# Interface recognition between a minibinder and CysA

The target is the sulfate and thiosulfate import ATP-binding protein CysA, from Pseudomonadota.

Target sequence: MSKIELESVTKRYGSVVAANAISAVFEESSLTCLLGPSGCGKTTLLRIIAGLETPDAGRVLFDGEDVTHLSVGRRDIGMVFQYPVVYRGLTIYENLELPLMQGGGGKLSAQERRERIDQLLSILNLTSKANRVVDGLDNESRQKTAVGRAVVRRPKVVIFDEPVTNVAVDAKIEIQRGIKQLSQEIGQTILYVTHDQTEAMTLADKIILLQSGNIVESANPVDVYNNPESAFGGYFLGSPGMNFIDAAVKRMEHDASARVECSVLSEPLWIRAGDSDSWIDDGAVRVGIRPEEIRIVEPATPGAIQGQVKAAALTGGGRWFLDCVTAAGDEFKMLSSADYDLSEPDKENWFLFDKSVVRLYSETGHRVGFETLHQE

Starting sequence of the 72-residue minibinder: MTKEEKEKAEDELYNKMEAVKYSDVDKFTDEEFDEATRQIEEAIKKVESKWWKRLARAFLQDIRERFDKRNQ

Folding the sequences together gives this model.
């Protein structure tokens, strides 16, 4: 198992910068998700790490060793693609055994091979099918076999390139469970490349979010979800993503305090600068708050603001996504309780935005650091 | 052939096939595909095992099918 490092990796295709001086760490024996929309550069980085592409600048390190110019076959990696890559004419067991018998690796006894293969069959829920030839199996079973093949040698890293995109929902959950167990039980270093934020939130020990060839988030799932460093991270993680409401900051003259005025706050939010005076300048910011951090409350509730629910859509989880608007005209989305009553559309509603979890983002989409001042 | 010579030939064939599996055959040029196929066919000639020959020929069929469908 290896620690993987990118040092200022750059890759261009004409005028398109697919990787812009990317530096990143993929920790040994952990599952790191490389996440982003189509065209963000995640496939290019995957190929550079694998040795299928050469970077225009920068280095790739495995356990501190520069492998940038080593071929794929010399990097000791496993790969799992969107489509199952297995040997026809072989059983599942034979597909898993073949990498252990070839390539000049350490010689395992027949018993040691059997034990290793049986462990993988169990993790992947393939034990009952082990003696079936892969040609007659569904895509789920073939993809699990491809996963097993990629891991059985316990390579320095296994790279999954959107491995469940072409898999039915039930099978997707099962394959993802198996992949997570490989990281947890075997300690396999895993790089999981996906455009699906739900997969990343479910699987990752660490999420690296790419946008247009740049890293915009790099942290564990809880931190990326609760306190994204970027507005894009707030938007991209969550369904629906974080709300961003226009607001204004007014600096006070003498005590390093400021007030944030926003239509979703009945009273200004009082803050002080963190470590720098430069962010306190008067100006525009955006308040970030997630749909689940907003509540419908009684009119007399302190801090509540007036608005209306414009539309509602039932979630798959039995709650309502509500499209809302404040009396000032600012639109937002919230997640209601399951008992929300739709019987009175266009009724006045009162909303409470949880001030304890409000985030501030600059006009360029960077998080603004602050401390809340508790006022009577 | 000695046991060591048989194993070496089988390893060479396996390594040639694995190199293609870690490549994106869909994006090969005609020249790249023909060269990869040729190298595997040369490796097949060095192998005595009928089992390995069947495996390798099935593999060649798989990658041919993927290559031929790359623009559909």
């Amino acid at each position: 198992m290896s620690k993987i490092e990118l040092e200022s990796v750059t890759k261009r295709y004409g005028s398109v910068v697919a990787a812009n001086a990317i530096s990143a760490v993929f920790e040994e024996s952990s599952l790191t998700c490389l996440l982003g929309p189509s065209g963000c550069g995640k496939t290019t980085l995957l190929r550079i790490i694998a040795g299928l592409e050469t970077p225009d600048a920068g280095r790739v390190l495995f356990d501190g060793e520069d492998v940038t110019h080593l071929s794929v076959g010399r990097r000791d990696i496993g790969m799992v693609f969107q489509y199952p890559v297995v040997y026809r004419g072989l059983t599942i067991y034979e597909n898993l055994e073949l990498p252990l018998m070839q390539g000049g690796g350490g010689k395992l006894s027949a018993q040691e091979r059997r034990e290793r293969i049986d462990q993988l069959l169990s993790i992947l829920n393939l034990t009952s099918k082990a003696n079936r030839v892969v040609d007659g199996l569904d895509n789920e079973s073939r993809q699990k076999t491809a996963v097993g093949r990629a891991v059985v040698r316990r390579p320095k890293v296994v790279i999954f390139d959107e491995p469940v995109t072409n898999v039915a929902v039930d099978a997707k959950i099962e394959i993802q469970r198996g992949i997570k167990q490989l990281s947890q039980e075997i300690g396999q270093t895993i790089l999981y490349v996906t455009h699906d934020q739900t997969e990343a939130m479910t699987l990752a020990d660490k999420i690296i979010l790419l946008q247009s060839g740049n890293i915009v988030e790099s942290a564990n799932p809880v931190d990326v979800y609760n306190n994204p460093e970027s507005a894009f991270g707030g938007y991209f993680l969550g369904s629906p993503g974080m709300n961003f409401i226009d607001a204004a900051v007014k600096r006070m003259e003498h005590d390093a305090s400021a007030r944030v005025e926003c239509s979703v706050l009945s009273e200004p939010l009082w803050i002080r600068a963190g470590d720098s005076d430069s962010w306190i300048d008067d100006g525009a910011v955006r308040v970030g708050i997630r749909p689940e951090e907003i509540r419908i409350v009684e009119p007399a509730t302190p801090g509540a603001i007036q608005g209306q629910v414009k539309a509602a859509a039932l979630t798959g989880g039995g709650r309502w996504f509500l499209d809302c608007v404040t009396a000032a005209g600012d639109e937002f989305k919230m997640l209601s309780s399951a008992d929300y009553d739709l019987s009175e559309p266009d009724k006045e509603n009162w909303f409470l935005f949880d001030k304890s979890v409000v985030r501030l983002y600059s006009e360029t989409g960077h998080r603004v650091g602050f401390e809340t001042l508790h006022q009577e | 052939m000695t046991k060591e010579e048989k194993e070496k030939a089988e390893d060479e064939l396996y390594n040639k096939m694995e190199a293609v599996k870690y490549s994106d055959v869909d994006k090969f040029t005609d020249e790249e595909f023909d060269e990869a196929t040729r190298q595997i066919e040369e490796a097949i000639k060095k192998v005595e095992s009928k089992w390995w020959k069947r495996l390798a020929r099935a593999f060649l069929q798989d990658i041919r099918e993927r290559f031929d469908k790359r623009n559909q």

Every structure and every verdict on binding here comes from computation, not from experiment.

## Helix 1 and its partners on helix 3

The first mutant, N15L+A58Y, is predicted to be deleterious relative to the starting design, which remains the parent sequence. Binder position 15, on helix 1, has no steady target contact as either asparagine or leucine. On helix 3, Ala58 only grazes target Arg88, whereas tyrosine lies against both Arg88 and Gly89. Binder Tyr22 also gains contact with target Phe81. These added contacts do not explain the loss, and neither edit can be blamed alone.

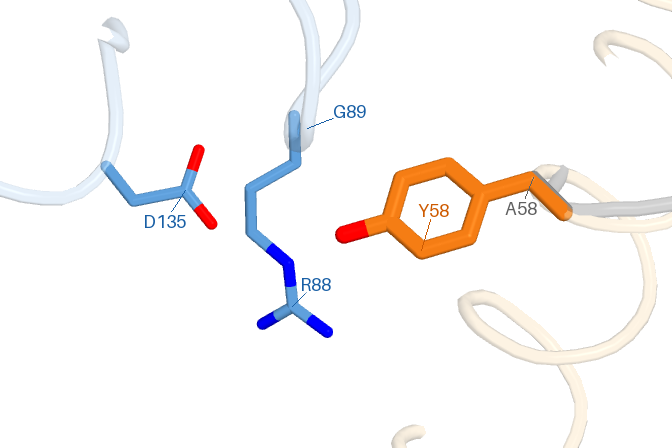
A58Y beside target Arg88, Gly89 and Asp135, with the old side chain in gray, the new one in orange and target residues in blue. In every panel, a dashed line is a polar contact in that particular model; the text goes by what most predictions agree on, which may be fewer bonds.

E18D is predicted to destabilize the complex severely. In the parent sequence, Glu18 on helix 1 forms a hydrogen bond to target Tyr87 and a salt bridge with target Arg149. The mutant cannot be placed reliably on CysA. Aspartate keeps the negative charge but is shorter by a methylene group, which suggests that the carboxylate needs the full reach of glutamate to meet these partners.

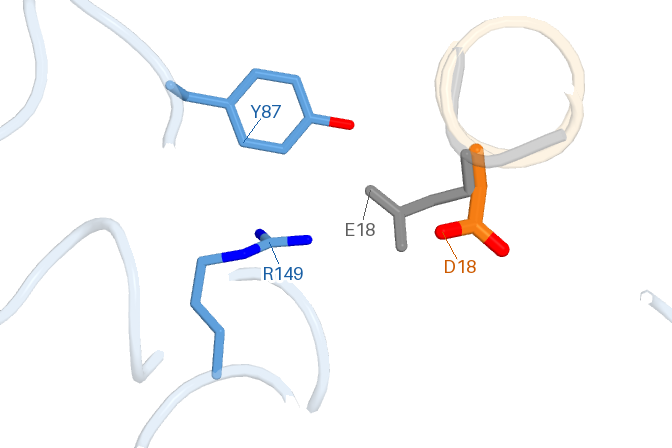
E18D, overlaid on the parent's pose, with target Tyr87 and Arg149.

Y14E+W51K gives a large predicted loss. Binder Tyr14, on helix 1, rests against target Tyr87, Leu98 and Gln102, while Trp51, on helix 3, covers target Leu90. With both rings replaced by charged side chains, no dependable binding geometry emerges. Burying a charge against leucine carries a desolvation penalty, and the loss of aromatic surface probably adds to the cost, though the share of each edit is unknown.

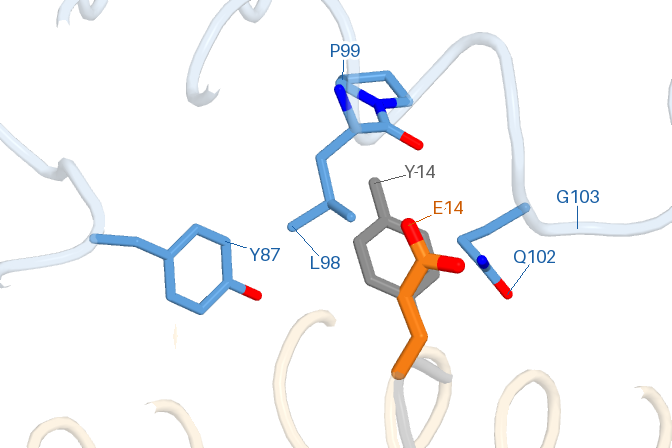
Y14E in the parent's pose, among target Tyr87, Leu98, Pro99, Gln102 and Gly103.

The mutant Y22L+W51S ranks far lower than the parent sequence. Tyr22, on helix 1 of the binder, ordinarily meets target Val72 and Met79. Leucine is still hydrophobic but has less reach, and serine offers almost none of the surface that Trp51 presents to target Leu90. The modelled complex is too uncertain for new contacts to be read. Both mutants that remove Trp51 fare badly, but each also removes a tyrosine, so neither isolates the tryptophan's role.

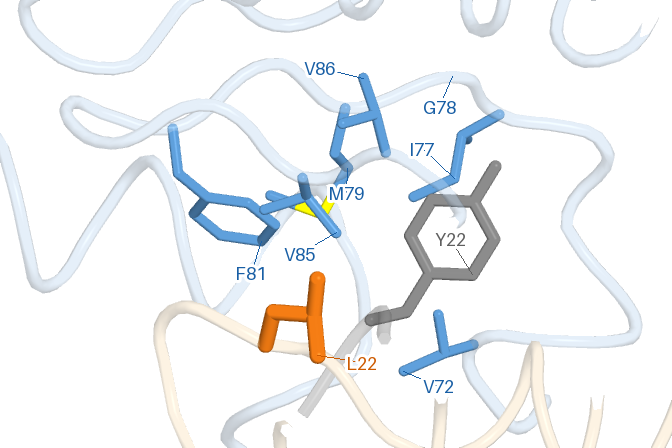
Y22L in the parent's pose, with nearby target residues including Val72, Met79, Phe81 and Val85.

D11L+E18M is predicted to be highly damaging. Both edits remove acids from helix 1: Asp11, which accepts a hydrogen bond from the backbone of target Gly103, and Glu18, the partner of target Tyr87 and Arg149. The mutant finds no convincing position on the target. Methionine has roughly the length of glutamate without its charge. Taken with E18D, this is consistent with a need for both length and charge at position 18, although D11L may contribute.

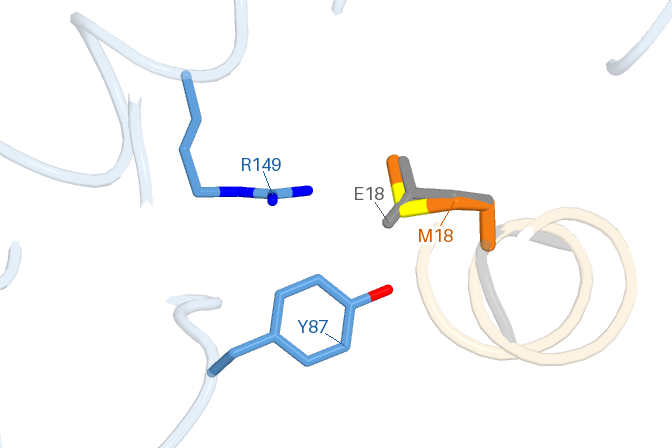
E18M, superimposed on the parent's pose, near target Tyr87 and Arg149.

## The target loop from Tyr87 to Leu90

For M17V, the predicted loss is large. Met17 extends from binder helix 1 to the ring of target Tyr87, and with valine in its place the binding arrangement becomes uncertain. Valine is shorter and branches at the beta carbon, so it may both fall short of the ring and suit the helix less well. Hydrophobicity alone does not appear to be enough here.

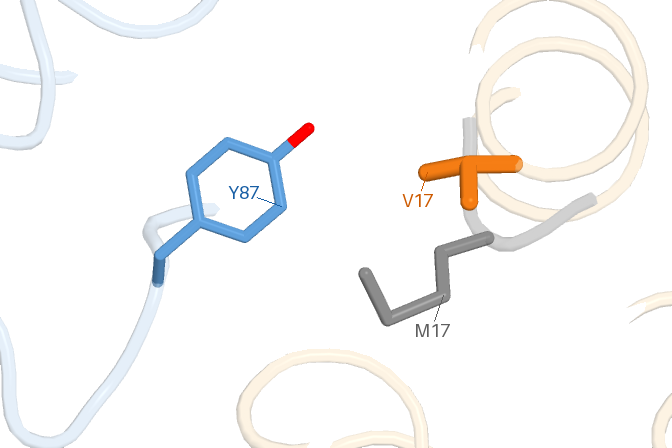
M17V next to target Tyr87.

L55F is predicted to be strongly deleterious. Binder Leu55, on helix 3, fits against target Tyr87 and Leu90, but the phenylalanine mutant yields no trustworthy model of the complex. A plausible reading is that this space suits the compact, forked end of leucine and accommodates a larger, rigid ring poorly.

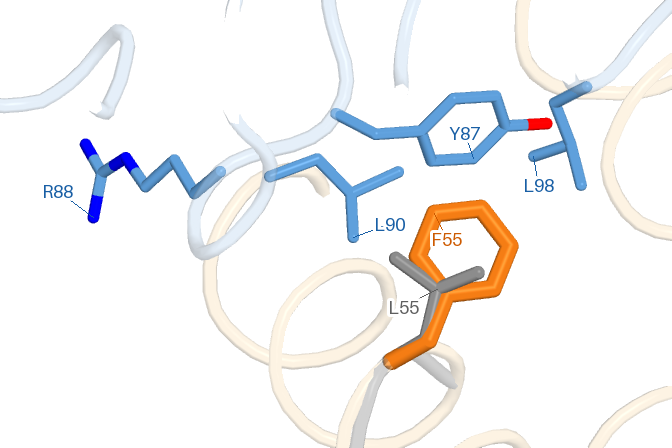
L55F in the parent's pose, with target Tyr87, Arg88, Leu90 and Leu98.

A58N is predicted to be beneficial, and this mutant becomes the parent sequence. Where alanine on helix 3 brushes target Arg88, asparagine makes light contact with both Arg88 and Gly89. Elsewhere, binder Tyr14 gains contact with target Gly103. A small amide is a reasonable match for a loop with exposed backbone groups, although such faint contacts explain the gain only in part.

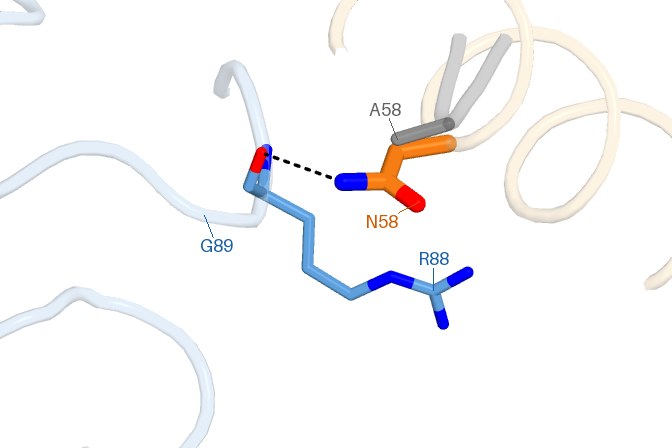
A58N alongside target Arg88 and Gly89.

## Side chains around target Arg88 and Arg149

E18I+D62E ranks far below the new parent sequence. Isoleucine cannot reproduce the polar bonds from binder Glu18 to target Tyr87 and Arg149. On helix 3, Asp62 lies against target Arg88 and forms a salt bridge with it, and glutamate carries the same charge on a longer arm. The mutant has no reliable docked structure. Earlier results at position 18 make E18I the likelier cause, but this pair does not separate the edits.

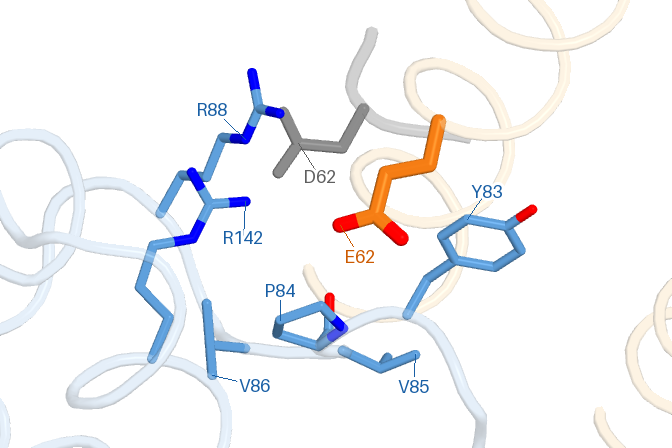
D62E with surrounding target residues, including Tyr83, Val86, Arg88 and Arg142.

E18D+E65K is predicted to destabilize the complex greatly. Binder Glu65, on helix 3, forms a salt bridge with target Arg88 in the starting design but only skims it in the current parent sequence. Lysine would bring a like charge toward that arginine, though the mutant's placement is too doubtful to show this. Since E18D alone already causes a large predicted loss, little can be concluded about position 65.

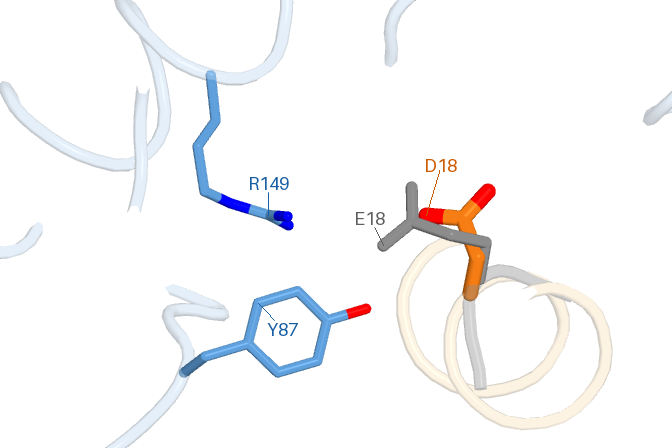
E18D, set into the parent's pose, beside target Tyr87 and Arg149.

F59V+K69A brings a predicted gain, and both edits are carried forward. On binder helix 3, valine keeps the contact that Phe59 makes with target Tyr87, while position 69 has no steady target contact before or after. Elsewhere, binder Lys21 is no longer close to the like charge of target Arg149, and binder Tyr22 loses contact with target Val72. The smaller side chain may let the binder settle with less repulsion, and alanine may support the helix, but neither edit can claim the gain alone.

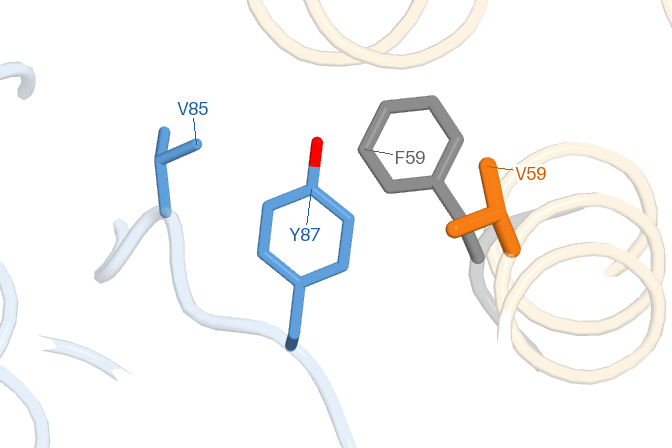
F59V near target Val85 and Tyr87.

E18W is predicted to be severely damaging. In the parent sequence, binder Glu18 lies along target Tyr87, hydrogen bonds to it and pairs with target Arg149. With tryptophan, no credible bound arrangement remains. An indole can in principle stack on tyrosine or arginine, but here it seems a poor substitute for a well-placed carboxylate. Aspartate, methionine, isoleucine and tryptophan all appear in mutants with large predicted losses, pointing to a specific preference for glutamate.

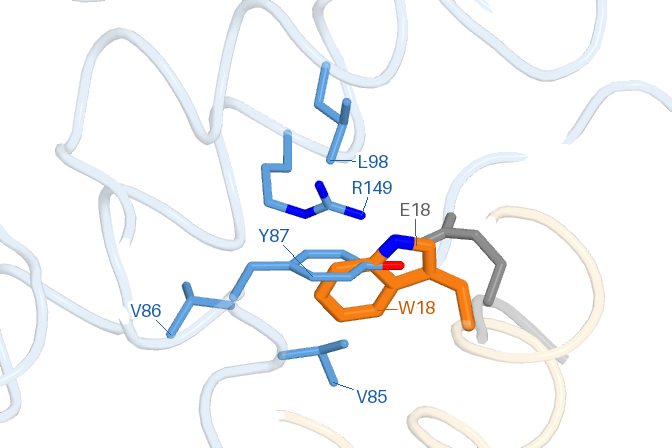
E18W in the parent's pose, amid target Val85, Val86, Tyr87, Leu98 and Arg149.

The mutant D11E+L55F ranks far lower than the parent sequence. Binder Glu11 preserves the hydrogen bond to the backbone of target Gly103 and also presses against that residue. Phe55 keeps leucine's contacts with target Tyr87 and Leu90 and reaches Leu98 as well. However, binder Met17 loses its contact with Tyr87, and Asn58 loses a hydrogen bond that it makes in the parent sequence to the backbone of target Arg88. The ring may gain its extra contact by displacing its neighbors, an inference that agrees with the result for L55F alone.

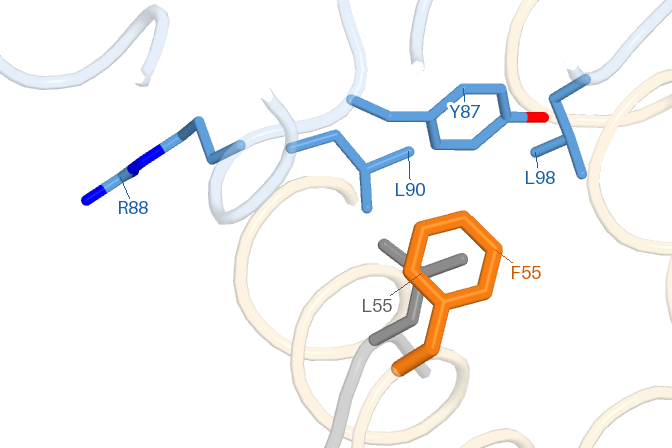
L55F among target Tyr87, Arg88, Leu90 and Leu98.

Q61E+D62E is predicted to be advantageous, and both edits enter the parent sequence. On binder helix 3, Gln61 has a glancing contact with target Arg88, while Glu61 has no steady partner. Glu62 still lies against Arg88 but lacks the salt bridge made by Asp62. Binder Tyr14 also regains contact with target Tyr87. Extra negative charge near the arginine might help at a distance, but the local contacts do not account for the gain or assign it to either edit.

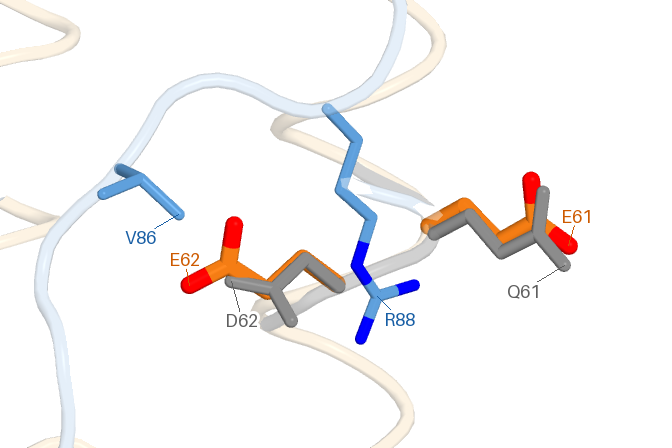
Q61E and D62E with target Val86 and Arg88.

## Helix 1 near target Val85 and Val86

K21L is predicted to be neutral, and the parent sequence keeps its lysine. Binder Lys21 lies across target Val85 and Tyr87 and donates a hydrogen bond to the backbone of Val86. Leucine retains only the Tyr87 contact. Meanwhile, binder Tyr14 picks up contact with target Gly103, and Glu62 forms a salt bridge with target Arg88. These changes may offset one another, so the lysine's hydrogen bond appears dispensable in this setting.

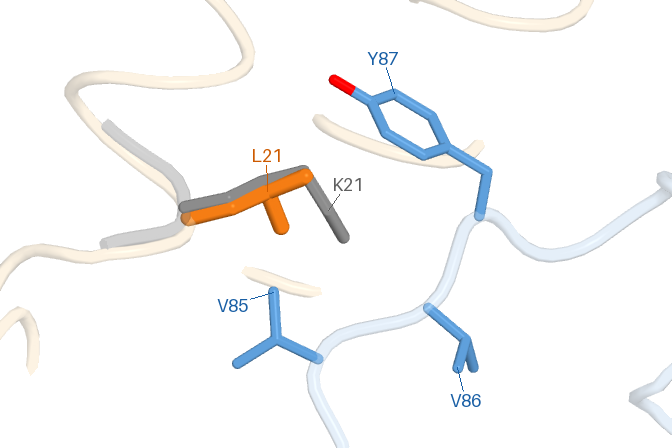
K21L beside target Val85, Val86 and Tyr87.

V20T is predicted to be tolerated, ranking about level with the parent sequence, and is not carried forward. Neither valine nor threonine at this helix 1 position makes steady contact with CysA. The two are similar in size and branching, so exchanging a methyl for a hydroxyl probably leaves the binding surface much as it is.

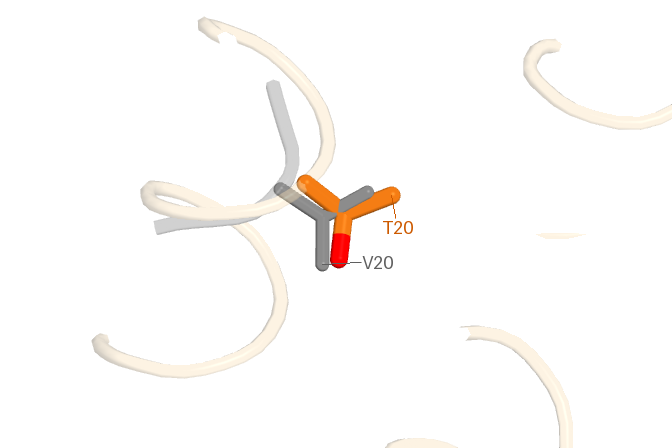
V20T on the binder, with no target residue near enough to be drawn.

## The interface as a whole

The best design is the Q61E+D62E mutant, which differs from the start by A58N+F59V+Q61E+D62E+K69A. It ranks far higher than the starting design, and its interface is predicted with confidence.

Final sequence: MTKEEKEKAEDELYNKMEAVKYSDVDKFTDEEFDEATRQIEEAIKKVESKWWKRLARNVLEEIRERFDARNQ

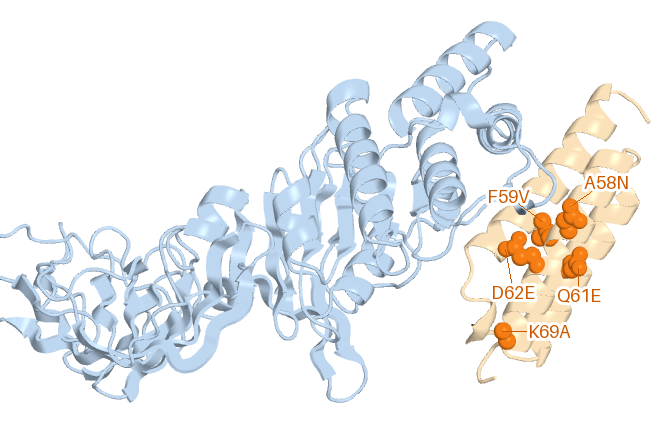
The whole final complex, with the target in pale blue, the binder in pale orange and side chains that differ from the start as orange spheres.

The predictions favor a binder that surrounds target Tyr87 with side chains of well-matched size. On helix 1, the clearest preferences are glutamate at 18, linking Tyr87 to target Arg149, and a long, flexible methionine at 17. On helix 3, leucine is favored at 55, while valine suffices at 59.

Aromatic residues extend this core in the final model. Binder Tyr14 meets target Tyr87, Leu98 and Gln102, binder Tyr22 meets target Met79, Phe81 and Val85, and both hydrogen bond to Arg149. Binder Trp51 covers target Leu90, and Trp52 lies against target Leu98 and Gln102. These rings seem worth keeping, although the evidence comes from paired edits and Trp52 is untested.

Around target Arg88, the predictions favor polar and acidic binder residues: Asn58 bonds to its backbone, Glu62 rests against it and Glu65 supplies a salt bridge. Binder Asp24 pairs with target Arg47, and binder Arg66 hydrogen bonds to target Tyr83, though neither is tested. Binder positions 20 and 21 allow some latitude. The changes to avoid, by these predictions, are shortening or neutralizing Glu18, trimming Met17 to valine, enlarging Leu55 to phenylalanine, and trading pairs of the outer aromatic rings for smaller or charged side chains.